# A nanobody against a phasin domain-containing protein from Ensifer

The nanobody covers a largely helical surface on a phasin domain-containing protein from an unclassified Ensifer. Aromatic and aliphatic side chains line this surface, interspersed with acidic residues and lysines. All structures and outcomes described here come from computation, not from experiment.

Target sequence, possibly a single domain of the protein: MYWAAYSTFLLQETACPELVQKVGARYFTEWKAELLKDAEHDGYSRNQVVSMGTMGFDEMRPKLGDEANRTKFCADAATSQP

Starting nanobody: QVQLVESGGGLVQAGGSLRLSCAASGYISSLKVIGWFRQAPGKEREGVAAMFLLLDTPLYADSVKGRFTISRDKGKNTVYLQMDSLKPEDTATYYCAAAEWRPGRRVKFHWGQGTQVTVSS

Structure prediction before any mutation:
């Protein structure tokens, strides 16, 4: 499941400019790095997490081309922020 | 607390089909993904299929693409794994798993108890 979180952060960073402006692009970079570190600590390959996470990103990204889907996704992401 | 309960495992001949169910209950509103992992004896646990819950987006491991289908019943908070064209190498304990996360926090995992799938040649 680390790869699913990785996919989500890639999507938020690329599809939610209002969120990126609010929290900063560095926040997503740091969070992804921490996720991969946590995954390695738990015995998962960084390369597998990134590979699977990129696959999840590629599957979801076209759906966010629909403005209704993008708005729903980004609104959900905003409620998940600290 | 989140609880995940698997069902639908069993013994089946190669080429046959099984449908696994995963019922989610408890504090499930924060879950972001539900999926299936499997582990055969002496092997590492591997991801099989997952469903991103917000837009019902499936993702599959290459080894099961075209044979397995993940689906969801929103009304029952249940995720299914339809397994067709089963092979002996699909023999494993299948675990339902769910995850939730927030930026700046560790990913939180929830695991079911597992259900055995045995595919005989």
């Amino acid at each position: 499941m680390y790869w699913a979180a990785y996919s989500t952060f890639l999507l938020q960073e690329t599809a939610c400019p209002e969120l990126v402006q609010k929290v900063g692009a560095r926040y997503f970079t740091e969070w992804k790095a921490e996720l991969l570190k946590d995954a390695e600590h738990d015995g998962y390959s960084r390369n597998q997490v990134v590979s699977m996470g990129t696959m999840g990103f590629d599957e979801m990204r076209p759906k966010l081309g629909d403005e209704a889907n993008r708005t729903k996704f980004c609104a959900d992401a905003a409620t998940s922020q600290p | 607390q989140v609880q995940l309960v698997e069902s639908g495992g069993g013994l089946v001949q190669a080429g046959g089909s099984l449908r696994l169910s995963c019922a989610a209950s408890g504090y499930i509103s924060s879950l972001k993904v539900i999926g299936w992992f499997r582990q055969a004896p002496g092997k590492e646990r591997e991801g099989v299929a997952a469903m991103f819950l917000l837009l019902d987006t499936p993702l599959y491991a290459d080894s099961v693409k075209g044979r397995f289908t993940i689906s969801r019943d929103k009304g029952k908070n249940t995720v299914y794994l339809q397994m067709d064209s089963l092979k002996p190498e699909d023999t494993a304990t299948y675990y339902c798993a769910a995850a939730e996360w927030r930026p700046g926090r560790r990913v939180k995992f929830h695991w079911g108890q597992g259900t055995q799938v045995t595919v005989s040649s």

Residues are numbered sequentially along each chain, not by an antibody scheme. Substitutions are always in the nanobody. Each mutant is built from and compared with the working design, the highest-ranking sequence up to that point.

## P103I

Pro103 in CDR3 rests against target Phe9, Tyr27, Ser80 and Gln81. With isoleucine there, the mutant ranks about the same and is not kept. Ile103 keeps target Tyr27 and reaches Leu19 but gives up the other partners, apparently an even trade.

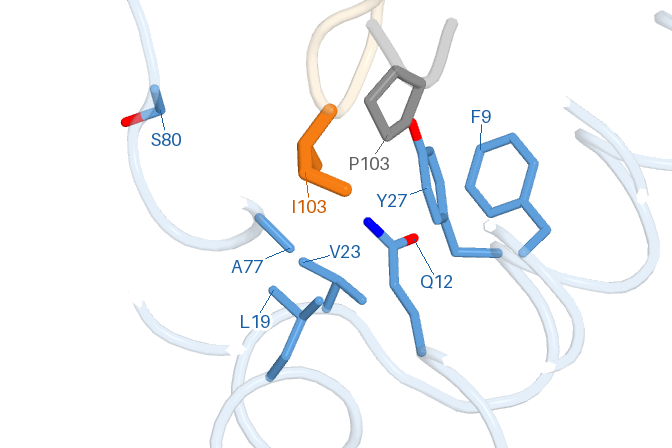
P103I near target Phe9, Leu19, Tyr27 and Ser80, with the old side chain gray, the new one orange and target residues blue. The close-ups each come from a single predicted structure, whose polar contacts are dashed; the discussion ignores those that don't recur across predictions.

## L54R

Leu54 in CDR2 lies against target Lys72, Phe73 and Asp76. Arginine is predicted to be deleterious. It forms a salt bridge with target Asp76 but leaves Phe73, and neighboring Leu55 loses target Met60 and Lys63. The ion pair probably cannot repay the lost nonpolar packing.

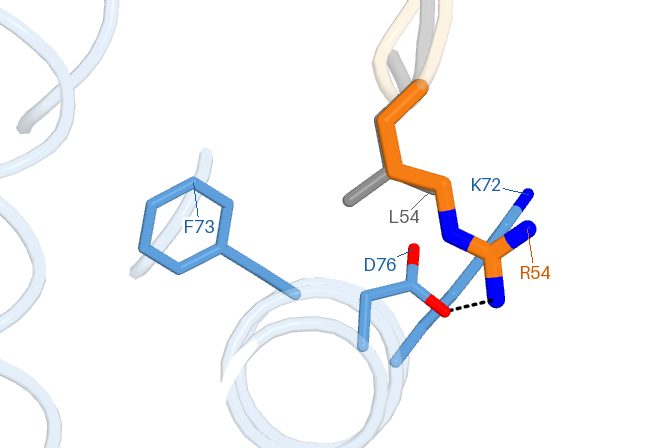
L54R beside target Lys72, Phe73 and Asp76.

## T57G, A99V and W101M

Thr57 in CDR2 touches target Glu59 and Met60 and hydrogen-bonds to Lys63. In CDR3, Ala99 touches target Met1, while Trp101 covers Ala4, Ala5, Thr8 and Phe9. The mutant ranks far better and becomes the working design.

Val99 adds target Ala5, and the slimmer Met101 retains all of tryptophan's partners except Ala4. Gly57 makes little contact, but Leu55 now reaches target Leu64 and Phe73. Removing the threonine may let CDR2 settle into this hydrophobic patch, although the three effects cannot be separated here.

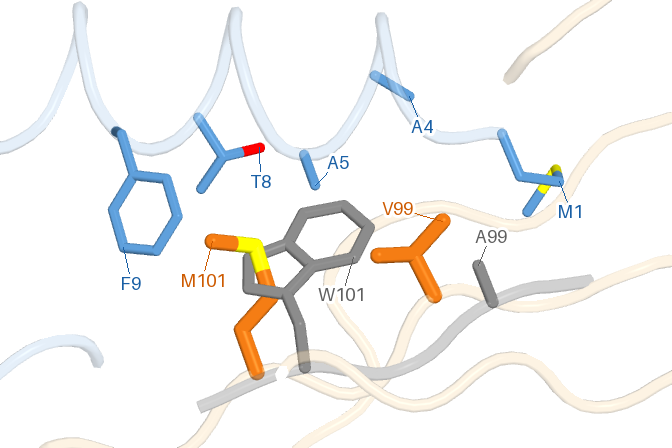
W101M and A99V against target Met1, Ala4, Ala5, Thr8 and Phe9.

## L55F, G57L and V99R

Leu55 sits among target Met60, Leu64 and Phe73, Gly57 skims Met60 and Lys63, and Val99 contacts Met1 and Ala5. This combination ranks far worse. The nanobody shifts: although Leu57 gains contacts, Phe55 loses target Phe73 and Arg99 loses Met1. Three larger side chains may be more than the original fit can accommodate.

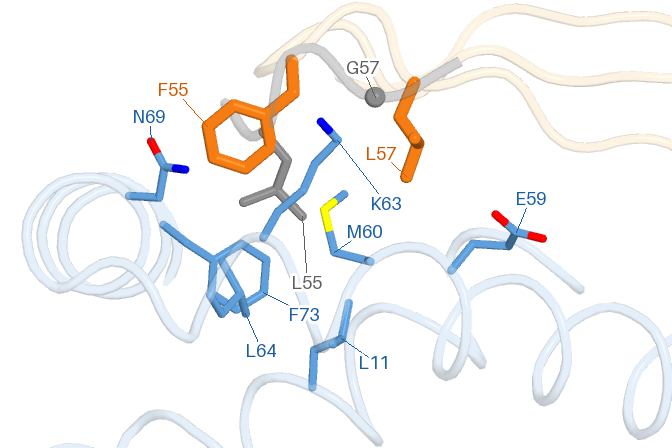
L55F and G57L near target Glu59, Met60, Lys63, Leu64 and Phe73.

## P103A and R106A

Pro103 now touches target Ser80, and Arg106 in CDR3 forms salt bridges with target Glu34 and Asp38. The double alanine mutant ranks worse. Ala103 gains a backbone hydrogen bond with target Ser80, but Ala106 has no lasting partner, and Val107 loses its hydrophobic contacts. Removing the charge that held this part of the loop is a plausible cause.

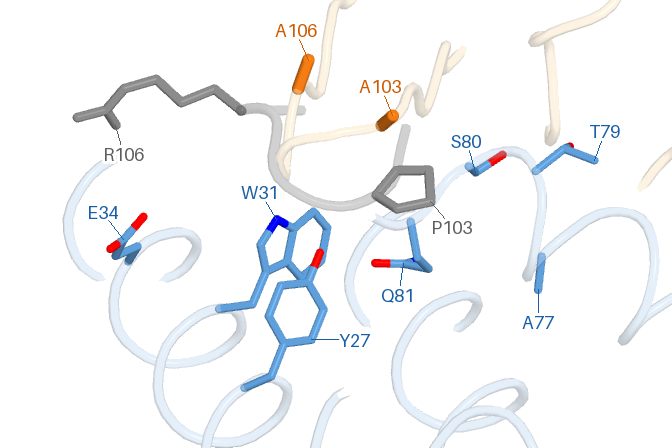
P103A and R106A with target Tyr27, Trp31, Glu34 and Ser80.

## L55W, G104Y and R105I

Leu55 occupies its hydrophobic patch. In CDR3, the Gly104 backbone hydrogen-bonds to target Tyr27, and Arg105 grazes target Trp31 and Pro82. Together the substitutions are predicted to be strongly deleterious. Trp55 and Tyr104 add contacts and Ile105 stays peripheral, but the pose moves, parting the nanobody's Phe37 from target Met1 and its Phe52 from target Trp3. Local gains seem to cost packing elsewhere.

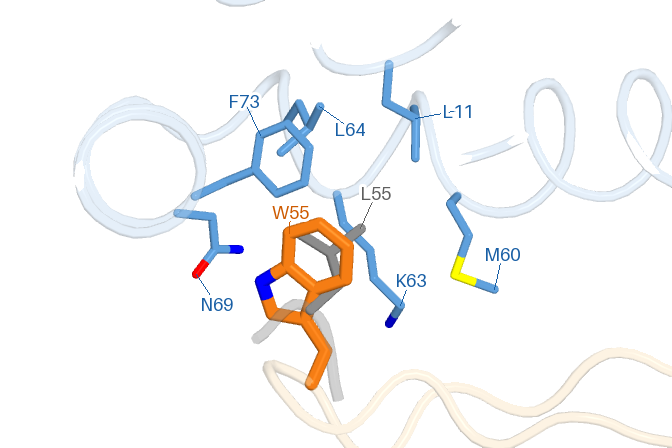
L55W among target Met60, Lys63, Leu64 and Phe73.

## A98G and G104P

Ala98 in CDR3 only brushes target Met1, while Gly104 makes its backbone bond to target Tyr27. The mutant ranks worse. Gly98 remains marginal, Pro104 loses the hydrogen bond, and Arg106 loses its salt bridges. Proline lacks an amide hydrogen and restricts the backbone, so it may reshape the loop.

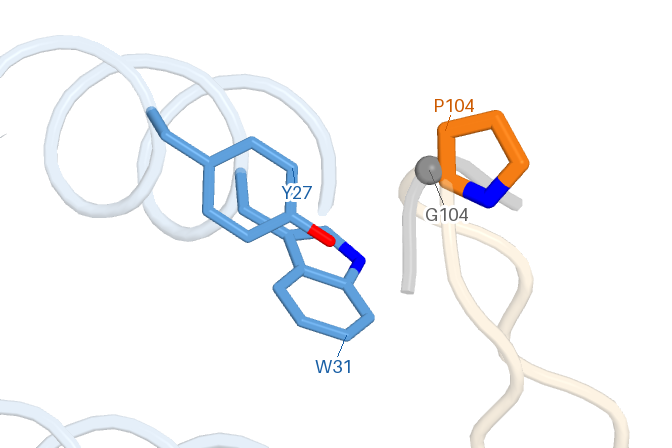
G104P beside target Tyr27 and Trp31.

## S29V and L55F

Ser29 in CDR1 makes faint contact with target Asp76, and Leu55 meets target Met60, Leu64 and Phe73. A far worse ranking follows. Val29 finds no stable partner, and Phe55 exchanges target Met60 for Lys63. As in both earlier mutants with an aromatic residue at 55, Phe37 and Phe52 lose target Met1 and Trp3 respectively, which suggests that a ring here disturbs the fit.

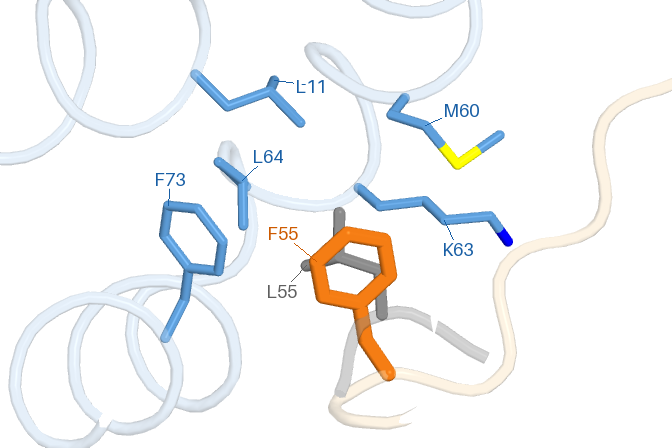
L55F near target Met60, Lys63, Leu64 and Phe73.

## V99W

Val99 fits against target Met1 and Ala5. Tryptophan is predicted to be strongly deleterious. It keeps both contacts and adds target Thr8, but Met101 loses target Ala5 and Thr8. The indole probably crowds its neighbor off the helix.

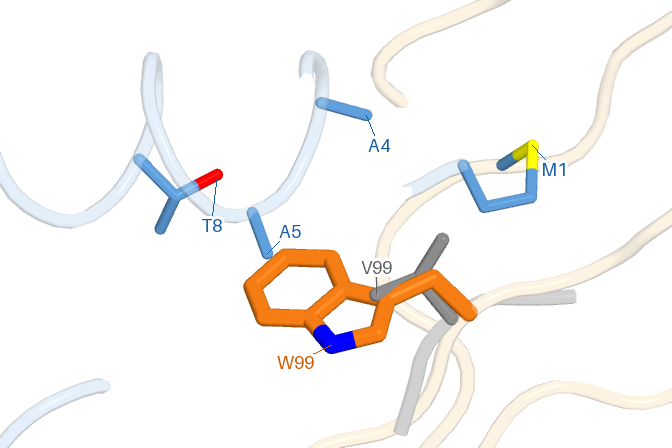
V99W against target Met1, Ala4, Ala5 and Thr8.

## G57S

Gly57 passes lightly over target Met60 and Lys63. With serine, the mutant ranks worse. Ser57 contacts target Met60 and nothing is lost elsewhere, so the contacts do not explain the result. The loop may need glycine's backbone freedom.

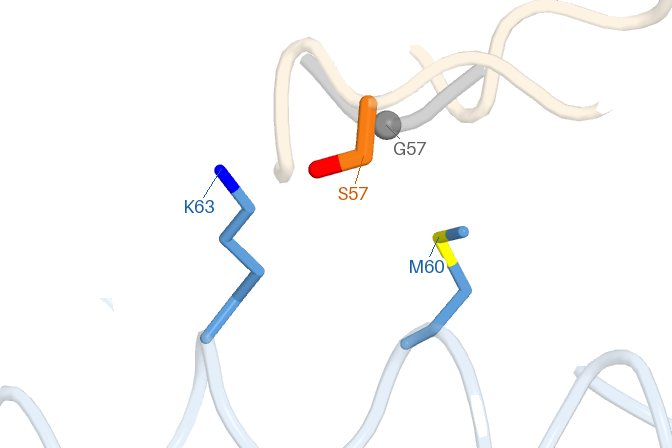
G57S beside target Met60 and Lys63.

## S30N, G104F and V107P

Ser30 in CDR1 has no regular partner, Gly104 bonds to target Tyr27, and Val107 in CDR3 touches target Ala5, Phe9 and Leu35. The set is predicted to be neutral and is not carried forward. Asn30 hydrogen-bonds to target Ser80, and Phe104 keeps the backbone bond while packing against target Val23 and Tyr27. Pro107 loses target Leu35, so gains and losses may cancel.

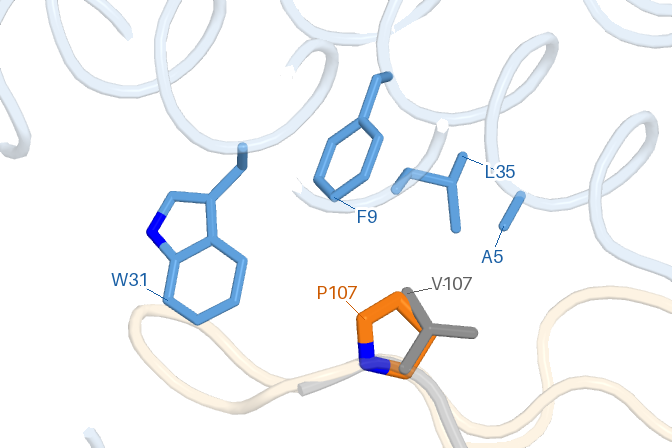
V107P near target Ala5, Phe9, Trp31 and Leu35.

## L55S, G104L and F109L

Leu55 contacts target Met60, Leu64 and Phe73, Gly104 bonds to Tyr27, and Phe109 in CDR3 lies against target Met1 and Tyr2. This mutant ranks far worse. Its placement is too uncertain for contacts to be assigned. Shrinking two separate hydrophobic anchors at once could be responsible.

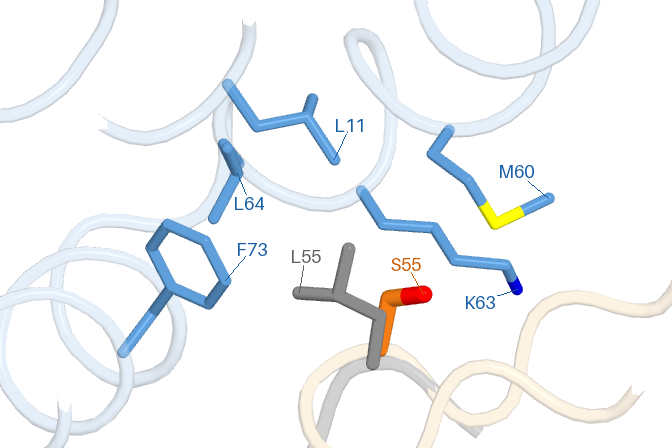
L55S superimposed on the working design's pose, near target Met60, Leu64 and Phe73.

## G57T and V99A

Gly57 hardly engages target Met60 and Lys63, while Val99 touches target Met1 and Ala5. Restoring the starting residues, with Met101 retained, is predicted to be strongly deleterious. Thr57 regains its hydrogen bond to target Lys63, but Leu55 loses target Leu64 and Phe73, and Ala99 scarcely reaches Met1. The earlier gain therefore seems to require Gly57, Val99 or both.

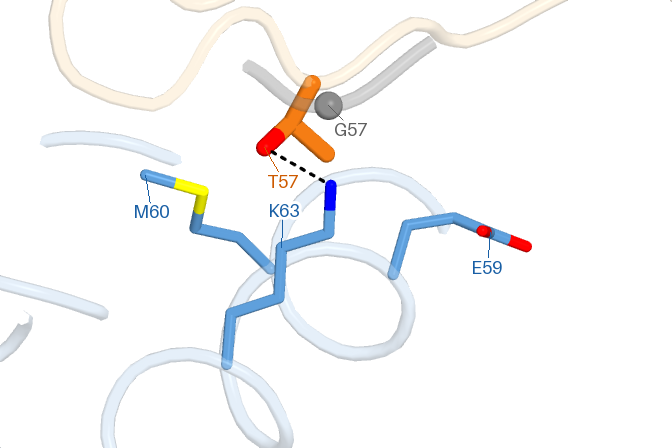
G57T beside target Glu59, Met60 and Lys63.

## L55R, A97V and F109I

Leu55 lies in the patch around target Leu64. Ala97 and Phe109 in CDR3 both touch target Met1, and Phe109 also meets Tyr2. The ranking is far worse, and no reliable binding geometry emerges. A charge in the hydrophobic patch, or altered packing around target Met1, could each contribute.

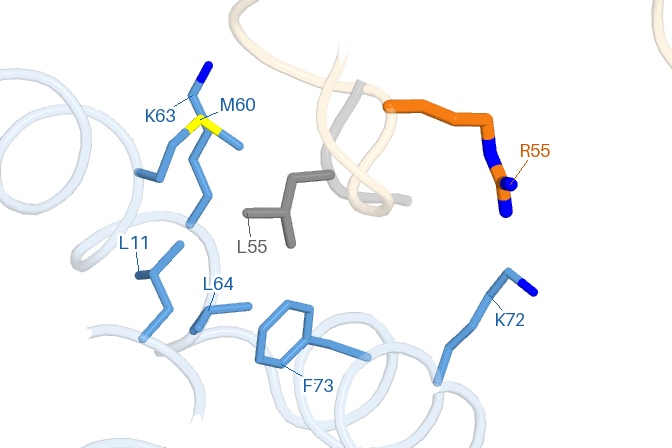
L55R near target Met60, Lys63, Leu64 and Phe73.

## F52L

Phe52 in CDR2 contacts target Trp3, Ser7 and Met60. Leucine alone ranks far worse. It makes only glancing contacts, none with target Trp3, and Phe37 and Val99 also lose partners. The broad aromatic ring appears to seat the nanobody in a way that leucine cannot.

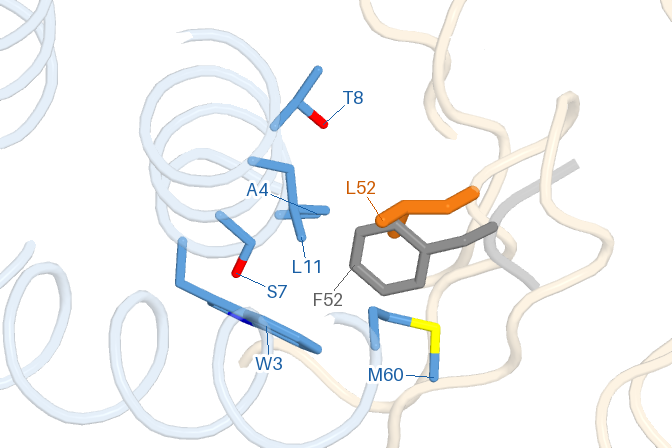
F52L among target Trp3, Ser7, Leu11 and Met60.

## L54V and R105Q

Leu54 touches target Phe73 and Asp76, and Arg105 lies loosely by target Trp31 and Pro82. The pair is predicted to be beneficial, and the working design takes both. Val54 keeps leucine's partners and adds packing and a backbone hydrogen bond with target Lys72, while Gln105 stays peripheral. The shorter valine may bring the backbone closer, though neither substitution is tested alone.

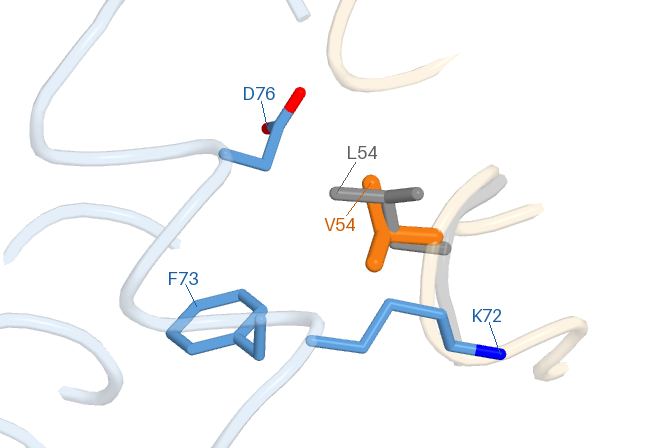
L54V beside target Lys72, Phe73 and Asp76.

## P103I with Val54 and Gln105 in place

Pro103 touches target Ser80 in the current working design. This time isoleucine ranks better and is kept. Ile103 lies against target Tyr27 and Ala78 and forms a backbone-to-backbone hydrogen bond with Ser80, plausibly through the amide hydrogen that proline lacks. The same substitution was neutral in the starting design, so its value apparently depends on how the intervening changes position the loop.

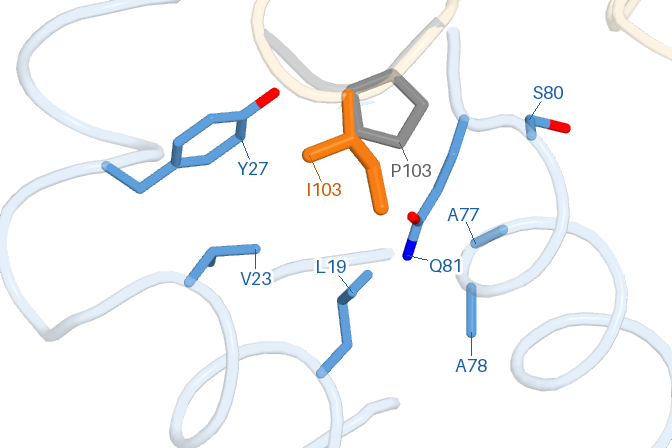
P103I near target Tyr27, Ala78 and Ser80.

## Q105W and V107W

Gln105 now touches target Pro82, and Val107 meets target Ala5, Phe9 and Leu35. Two tryptophans leave the ranking essentially unchanged and are not adopted. Trp105 makes little contact. Trp107 spreads onto target Trp31, Glu34 and Asp38 but leaves Ala5. There seems to be room for bulk here, but little reward.

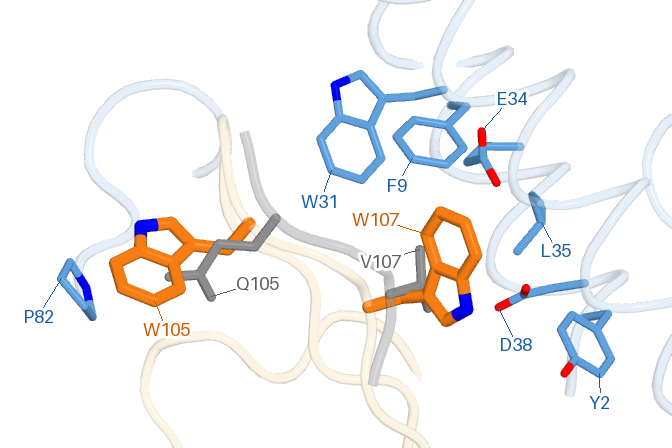
V107W and Q105W near target Phe9, Trp31, Leu35 and Pro82.

## S30K and I103P

Ser30 just reaches target Ser80, while Ile103 contacts target Tyr27 and Ala78 and bonds to the Ser80 backbone. The mutant ranks worse. Lys30 touches target Thr79, but Pro103 loses the hydrogen bond and most of the packing. This agrees with the preceding gain from isoleucine, although lysine may also contribute.

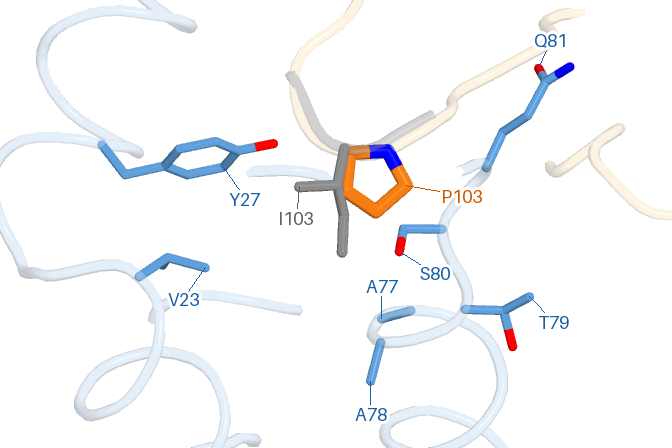
I103P near target Tyr27, Ala78, Thr79 and Ser80.

## The final design

The best design overall carries L54V, T57G, A99V, W101M, P103I and R105Q. It ranks far better than the start, and its interface is predicted with confidence.

Final nanobody: QVQLVESGGGLVQAGGSLRLSCAASGYISSLKVIGWFRQAPGKEREGVAAMFLVLDGPLYADSVKGRFTISRDKGKNTVYLQMDSLKPEDTATYYCAAVEMRIGQRVKFHWGQGTQVTVSS

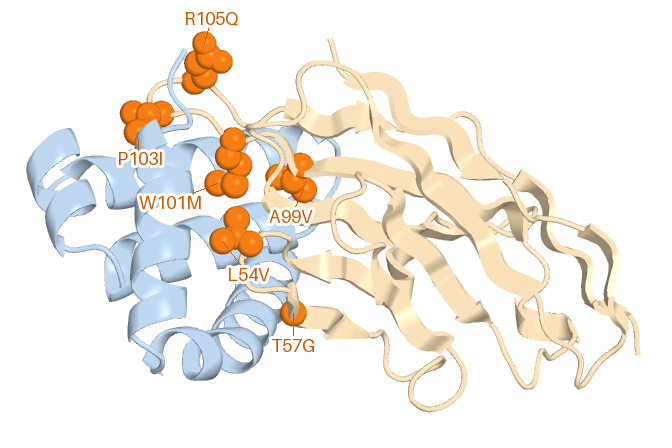
The final complex, with the target pale blue, the nanobody pale orange and the side chains that differ from the start as orange spheres.

## What the target wants from a binder

The predictions favor closely fitted hydrophobic side chains. In CDR2, these are an aromatic Phe52 against target Trp3 and Met60, a compact Val54 by target Lys72 and Phe73, and Leu55 against target Leu64 and Phe73, with glycine at 57. In CDR3, Val99 and Met101 cover the target's first helix, while Phe109 and framework Phe37 meet target Met1.

The favored polar contacts are salt bridges from Arg106 to target Glu34 and Asp38 and from Lys32 to target Asp76, along with backbone hydrogen bonds from Ile103 to target Ser80 and from Gly104 to target Tyr27. Positions 105 and 107 appear more permissive.

The predictions disfavor leucine at 52, arginine at 54, even a small side chain at 57 and tryptophan at 99. Proline at 104 and any replacement of Leu55 also look unfavorable, though these are seen only in combination with other substitutions. On this surface, an added contact is expected to help only when it leaves the surrounding packing intact.